Engineer: The target is the outer membrane lipoprotein Blc from Silvimonas: MRCIRYVCWLMLLAPGAFADPVQSVPLLEVDRYLGTWYEIGHLPMFFQRNCVSDTTAQYSKNADGTIAVTNTCRHEDRQLDTAHGTASVMPNSGNARLKVQFFWPFNGDYWVIGLAPDYHWALVGSPNNKYLWLLSRSPTLAQTDVDTALQIARRQGYDLDKFIYTPHSDR

The starting nanobody is: QVQLQESGGGLVQPGGSLRLSCAASGTTIEDDVLGWYRQAPGKERELVASINDDGDPKYAESVEGRFTISRDNVKNTLYLQMNSLKPEDTAMYYCRDFEDDSWGQGTQVTVSS

Modelled complex:
């Protein structure tokens, strides 16, 4: 029995599961990404502290080439709350990394890190692993698509223990 | 229980400098979205500087180039370096942690005319 075998085994068991770096998709066709998205789930964030259901995002082009963002959610008192923002595509990102400003002075990183080939779902995250959204063109998403999207997030170091599924009652 | 405690305010001449501190307890501020607000007498409280979860700072136009927000994760403390102070910077200064919507009680900054 050689020490080399135990050393190789210990190196294969190196501590710390290494997640892949957060990586956006190679290309986002912006025109195909516009319109209405339903949130299927998200990691907790303070912008959504009061949102309990029916969370949606609407994207459209502004005349200056930026993207208008309209996020809507329902509060516990059943009132709809709407936030407006502007997104700018980061250069040399295949359009898949955006900066979004919802209210002065905050910019958030918006990286499309997973995307269905037909654009029926998208996975969006911040590069520091703090924020994550699973989006769908419908208020529901098939479990196989959810599992595929969340596996991408796990591989890229997102902690999904706190992932929150978003109820949708009305469109 | 989250507590935020501001310090470092005082009386300073125009053109002078102050460094405000906001010590946090009951939470860690690493990766938190944080900000400094000020409220002059008879005015509404206004955001003057913020730092996001990536450490990217933003400033109100009236203080950009003069104020610097930073945090020290080891000391669990948020800072505001204020240079080239003007009489219009006179206000009560508050720190805020946006993650739990907590506020400090404020520290007074007075820039003598």
């Amino acid at each position: 029995m050689r020490c080399i075998r135990y050393v190789c085994w210990l190196m294969l068991l190196a501590p710390g599961a290494f997640a892949d770096p957060v990586q956006s998709v190679p290309l986002l066709e912006v025109d195909r990404y516009l319109g209405t998205w339903y949130e299927i789930g998200h990691l907790p964030m303070f912008f959504q502290r009061n949102c309990v259901s029916d969370t949606t995002a609407q994207y459209s082009k502004n005349a200056d080439g930026t993207i208008a963002v309209t996020n809507t959610c329902r509060h516990e008192d059943r009132q709809l709350d709407t936030a407006h923002g502007t997104a700018s595509v980061m250069p040399n990102s295949g359009n898949a990394r955006l900066k979004v400003q919802f209210f002065w002075p905050f910019n958030g990183d918006y990286w499309v890190i997973g995307l269905a080939p037909d654009y029926h779902w998208a996975l969006v995250g911040s590069p520091n692993n703090k924020y994550l959204w699973l989006l769908s063109r419908s208020p529901t998403l098939a479990q196989t698509d959810v599992d595929t999207a969340l596996q991408i997030a796990r591989r890229q170091g997102y902690d999904l223990d706190k992932f929150i599924y978003t109820p949708h009652s009305d469109r | 229980q989250v507590q935020l405690q501001e310090s470092g305010g005082g009386l300073v001449q125009p053109g002078g400098s102050l460094r405000l501190s906001c010590a946090a307890s009951g939470t860690t501020i690493e990766d938190d979205v944080l900000g400094w607000y000020r409220q002059a007498p008879g005015k509404e409280r206004e955001l003057v500087a913020s730092i996001n979860d990536d450490g990217d700072p933003k400033y109100a136009e009236s203080v950009e180039g003069r104020f610097t927000i930073s945090r020290d994760n080891v000391k669990n403390t948020l800072y505001l370096q204020m240079n080239s102070l003007k009489p219009e910077d006179t206000a009560m200064y508050y720190c805020r942690d946006f993650e739990d919507d907590s506020w400090g009680q404020g520290t007074q900054v007075t820039v003598s005319s």

Where do they meet?

Analyst: The site spans the target's strand residues F106 to D109 and Y131, and its loop residues F46, R49, W104, P105, N128 and K130. Numbering is sequential along each chain, without an antibody scheme. The structures are computed, and every verdict on binding is predicted from a modeled interface rather than measured.

Engineer: What does E99->D in the binder's CDR3 do?

Analyst: It ranks worse than the start. E99 hydrogen-bonds through backbone to target R49 and lies against target K130, forming a salt bridge. Aspartate keeps the charge with less reach, but the mutant cannot be placed reliably, so the cause is uncertain.

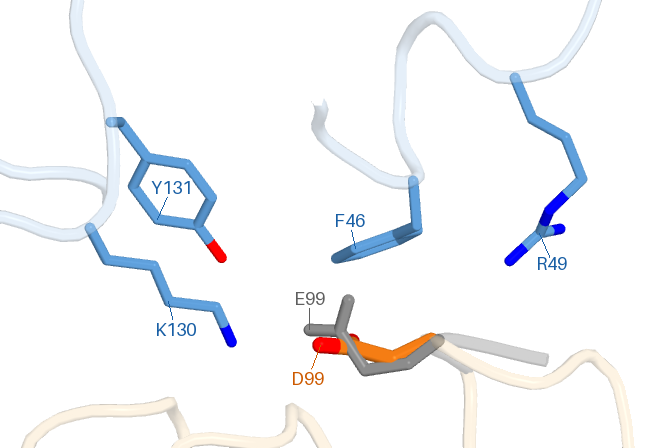
E99->D overlaid on the earlier pose, with the old side chain gray, the new one orange, and target F46, R49, K130 and Y131 blue. Throughout, dashed lines are the polar contacts of just the one model drawn; only those that persist from model to model count as bonds in the text.

Engineer: And F98->Y with E99->P, both in CDR3?

Analyst: The calculation disfavors the pair. Binder F98 rests against target F46 and F106 and makes a backbone hydrogen bond to R49. Proline removes the neighboring charge and might distort that backbone, though there is no dependable pose to check.

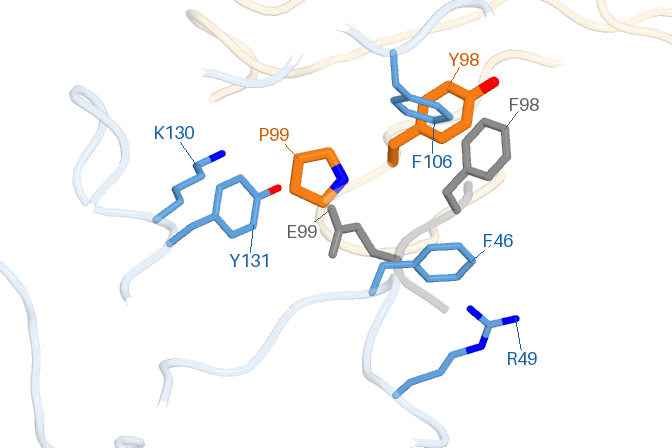
F98->Y and E99->P near target F46, R49, F106, K130 and Y131.

Engineer: How about D56->Q in CDR2?

Analyst: Predicted affinity is lower. D56 forms a salt bridge with target K99, which neutral glutamine cannot retain. That may explain it, but the mutant's placement is uncertain.

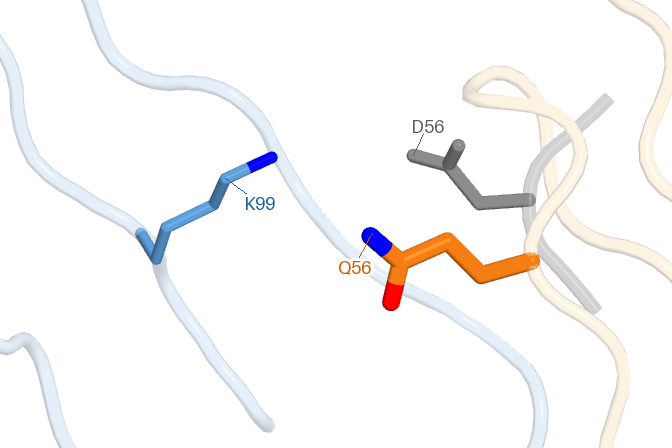
D56->Q beside target K99.

Engineer: What about D53->S in CDR2 with D101->E in CDR3?

Analyst: Predicted binding is reduced. D53 hydrogen-bonds to target N128 and leans on Y131, while binder D101 only grazes target R49. Serine may be too short for the former contacts, but the pose is unresolved and either swap could be responsible.

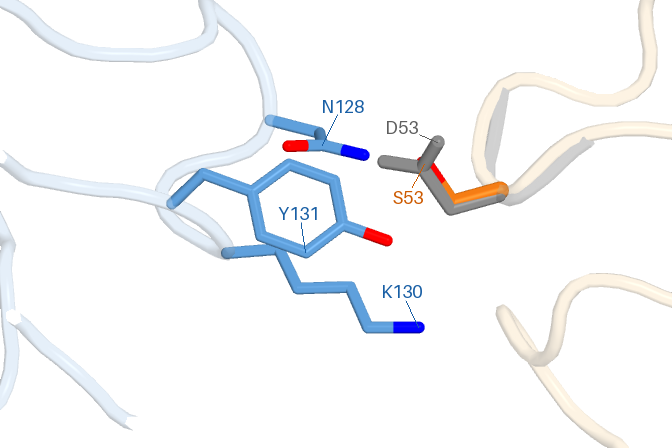
D53->S overlaid on the earlier pose, with target N128, K130 and Y131.

Engineer: How does D31->Y in CDR1 fare?

Analyst: It ranks worse, so the start remains the best design so far. D31 has a backbone hydrogen bond to target K130. With no trustworthy pose for the bulkier tyrosine, the contacts don't explain the drop.

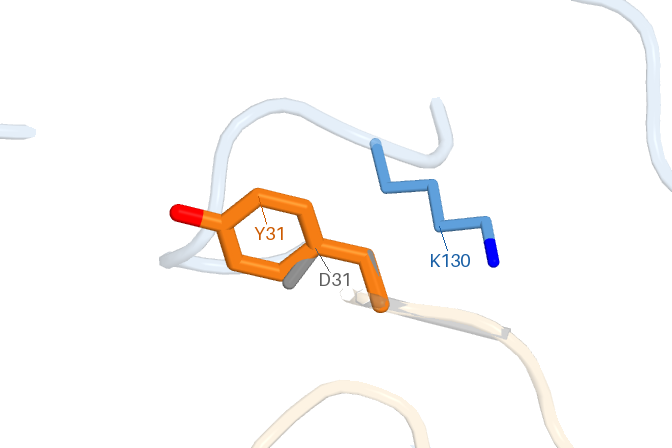
D31->Y overlaid on the earlier pose, beside target K130.

Engineer: And N52->M in CDR2?

Analyst: The calculation favors it, making this the best design so far. N52 hydrogen-bonds to the backbone of target N107, whereas methionine settles against target P105 and F106. Covering those nonpolar rings plausibly outweighs losing that bond and the salt bridges from binder D56 and E99 to target K99 and K130.

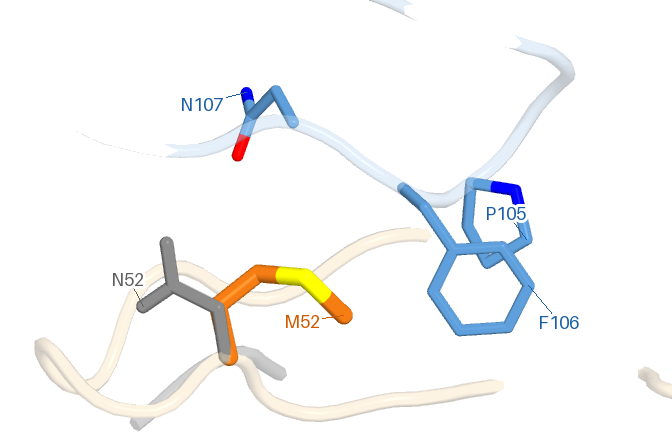
N52->M with target P105, F106 and N107.

Engineer: With M52 carried forward, what do D53->M and E99->I do?

Analyst: Predicted affinity is far lower. In the M52 design, both original residues touch target K130. D53 also hydrogen-bonds to target N128, and E99 to target Y131. Hydrophobic side chains cannot supply such bonds, a possible cause, although no reliable pose emerges.

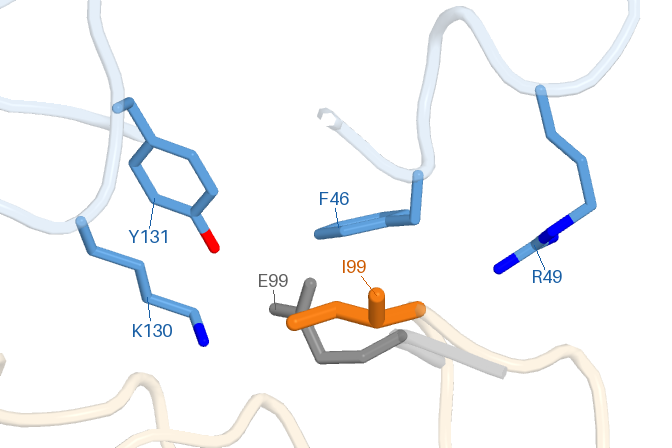
E99->I overlaid on the earlier pose, with target F46, R49, K130 and Y131.

Engineer: What does D31->Y do in this background?

Analyst: Predicted binding is essentially unchanged, and the swap is not kept. Tyrosine trades the backbone bond to target K130 for packing against N128. Binder E99 regains its salt bridge, while target R49 loses both its packing with binder D101 and its like-charge encounter with binder R96. These changes may cancel.

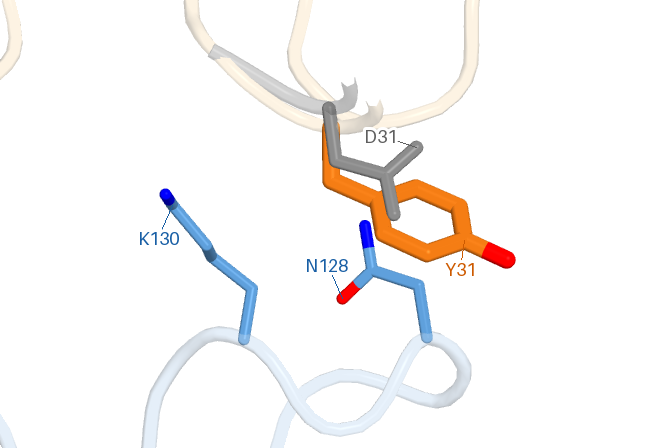
D31->Y with target N128 and K130.

Engineer: And D53->H?

Analyst: That mutant ranks worse than the M52 design. Histidine hydrogen-bonds to target D109 but gives up N128, K130 and Y131, and binder E99 stops packing against K130. The new bond apparently fails to repay those losses.

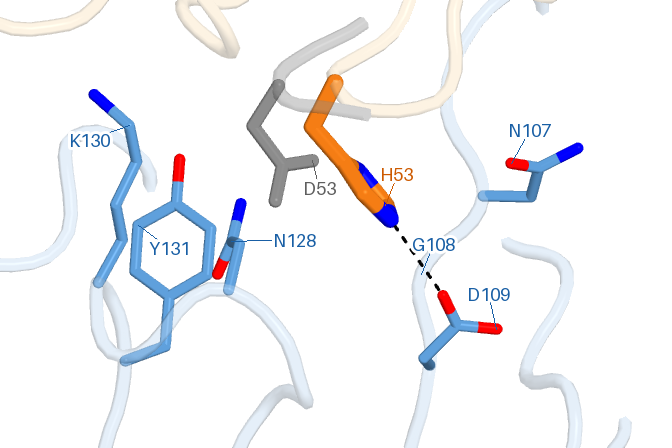
D53->H among target N107, G108, D109, N128, K130 and Y131.

Engineer: What about D54->E in CDR2 with D101->N?

Analyst: The pair is disfavored by the calculation. Binder D54 sits near the similarly charged target D109, while glutamate just brushes target N128. Binder D101 lies against target R49, which asparagine scarcely reaches, and binder E99 loses its packing on target K130. Looser packing may be the cost.

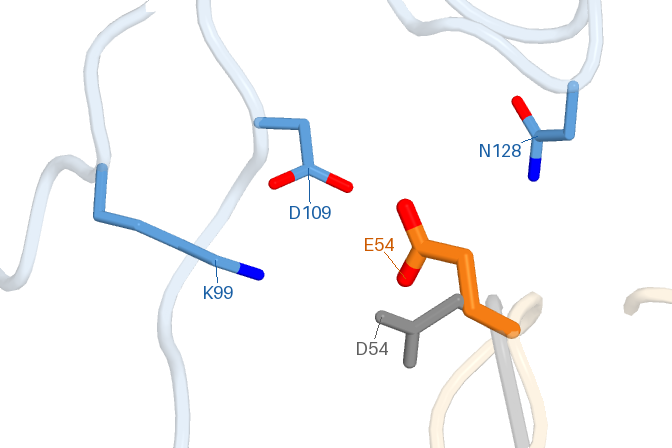
D54->E with target K99, D109 and N128.

Engineer: And D54->T with D101->S?

Analyst: Predicted binding is sharply reduced. Threonine should ease repulsion from target D109, while serine may lose the contact with target R49. The mutant has no credible placement, so neither swap can be singled out.

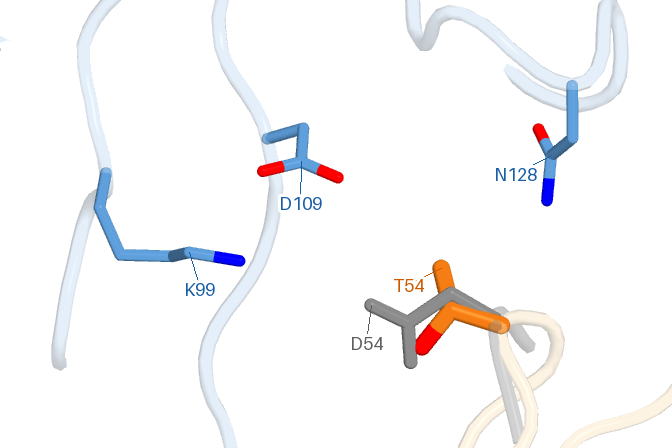
D54->T overlaid on the earlier pose, with target K99, D109 and N128.

Engineer: What does F98->Y do alone?

Analyst: It ranks about level with the M52 design, so F98 stays. Tyrosine preserves the packing against target F46 and F106 and the backbone bond to R49. The ring seems to do the work, with the hydroxyl adding little.

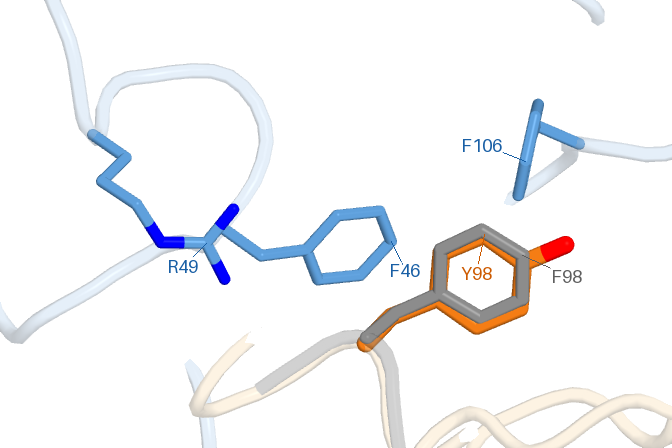
F98->Y with target F46, R49 and F106.

Engineer: How about V33->L in CDR1 with E99->Q?

Analyst: The calculation strongly disfavors them. Binder V33 nestles against target F46 and F106, where leucine could crowd the rings. Glutamine removes the negative charge beside target K130. Both explanations are tentative without a reliable pose.

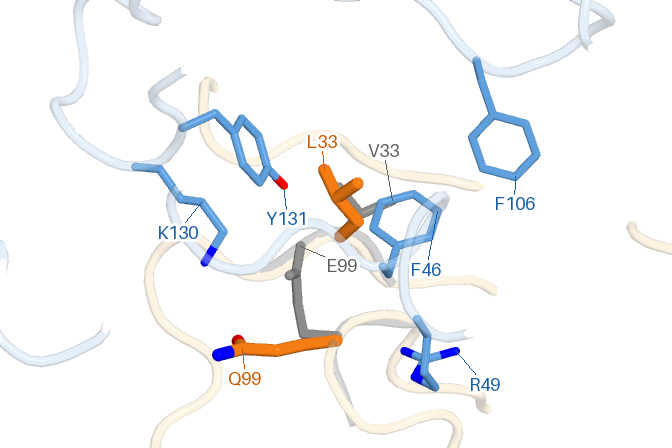
V33->L and E99->Q overlaid on the earlier pose, with target F46, R49, F106, K130 and Y131.

Engineer: And D54->H with the CDR3 swap D100->T?

Analyst: Predicted affinity is higher, and both join M52 in the best design so far. Histidine removes the negative charge near target D109 and both touches and hydrogen-bonds to target N107. Binder D56 also gains a bond to N107, and binder S50 packs against target P105. Position 100 only skims target R49 before and after. The contacts point toward histidine, but no mutant isolates it.

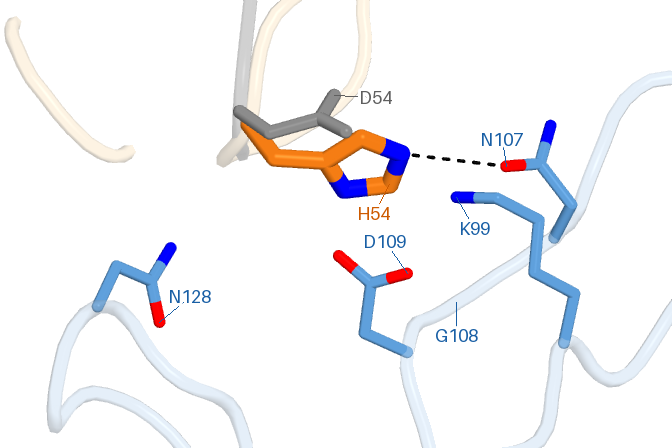
D54->H with target K99, N107, G108, D109 and N128.

Engineer: From there, what about D31->M with E99->D?

Analyst: Predicted binding is improved, and both are kept. Methionine retains the backbone bond to target K130 and adds packing on N128. Binder D99 keeps the backbone bond to target R49 and the K130 salt bridge that E99 makes in this background, but sheds the packing on F46 and K130 and the bond to Y131. Binder D53 now bonds to target Y131, while binder D32 loses its salt bridge to K130. Since E99->D alone ranks worse in the starting design, its effect may depend on its neighbors, or methionine may offset a cost.

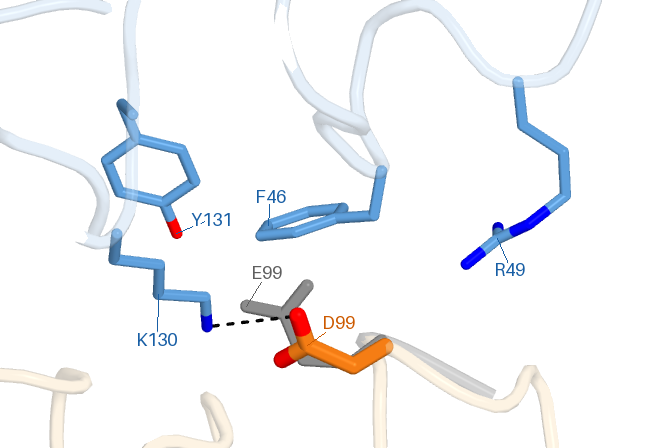
E99->D with target F46, R49, K130 and Y131.

Engineer: Which design is best overall?

Analyst: The one carrying D31->M, N52->M, D54->H, E99->D and D100->T. It ranks far better than the start, and its interface is modeled with confidence. Its sequence is: QVQLQESGGGLVQPGGSLRLSCAASGTTIEMDVLGWYRQAPGKERELVASIMDHGDPKYAESVEGRFTISRDNVKNTLYLQMNSLKPEDTAMYYCRDFDTDSWGQGTQVTVSS

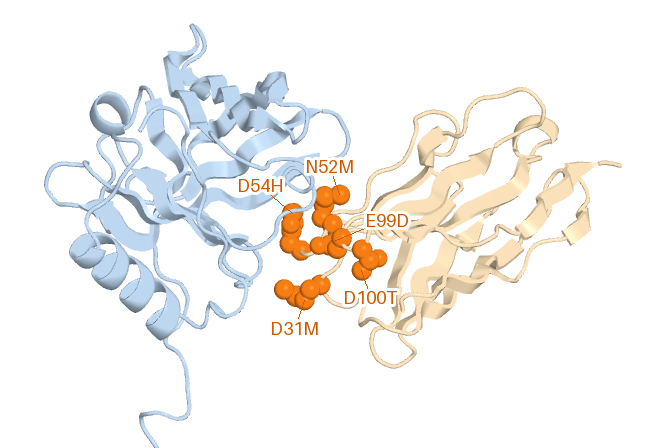
The final complex, with the target pale blue, the binder pale orange and the side chains that differ from the start as orange spheres.

Engineer: So what does this target want from a binder?

Analyst: The predictions favor nonpolar cover for target F46, W104, P105 and F106. The binder supplies it through compact V33, framework L47, flexible M52 and an aromatic ring at 98, either phenylalanine or tyrosine, with S50 and K58 also against P105. Only M52 shows a predicted gain as a lone swap.

Around that patch, they favor matched polar groups: aspartate at binder 53 for target N128 and Y131, an acid at binder 99 for target K130, and binder H54 and D56 for target N107. Binder M31 against target N128 and binder D101 against target R49 also fit, though the evidence for these and for H54 comes from paired swaps.

Avoid replacing D53 or removing the acids at binder 56, 99 or 101, since every mutant that does so has lower predicted affinity, albeit often alongside another swap.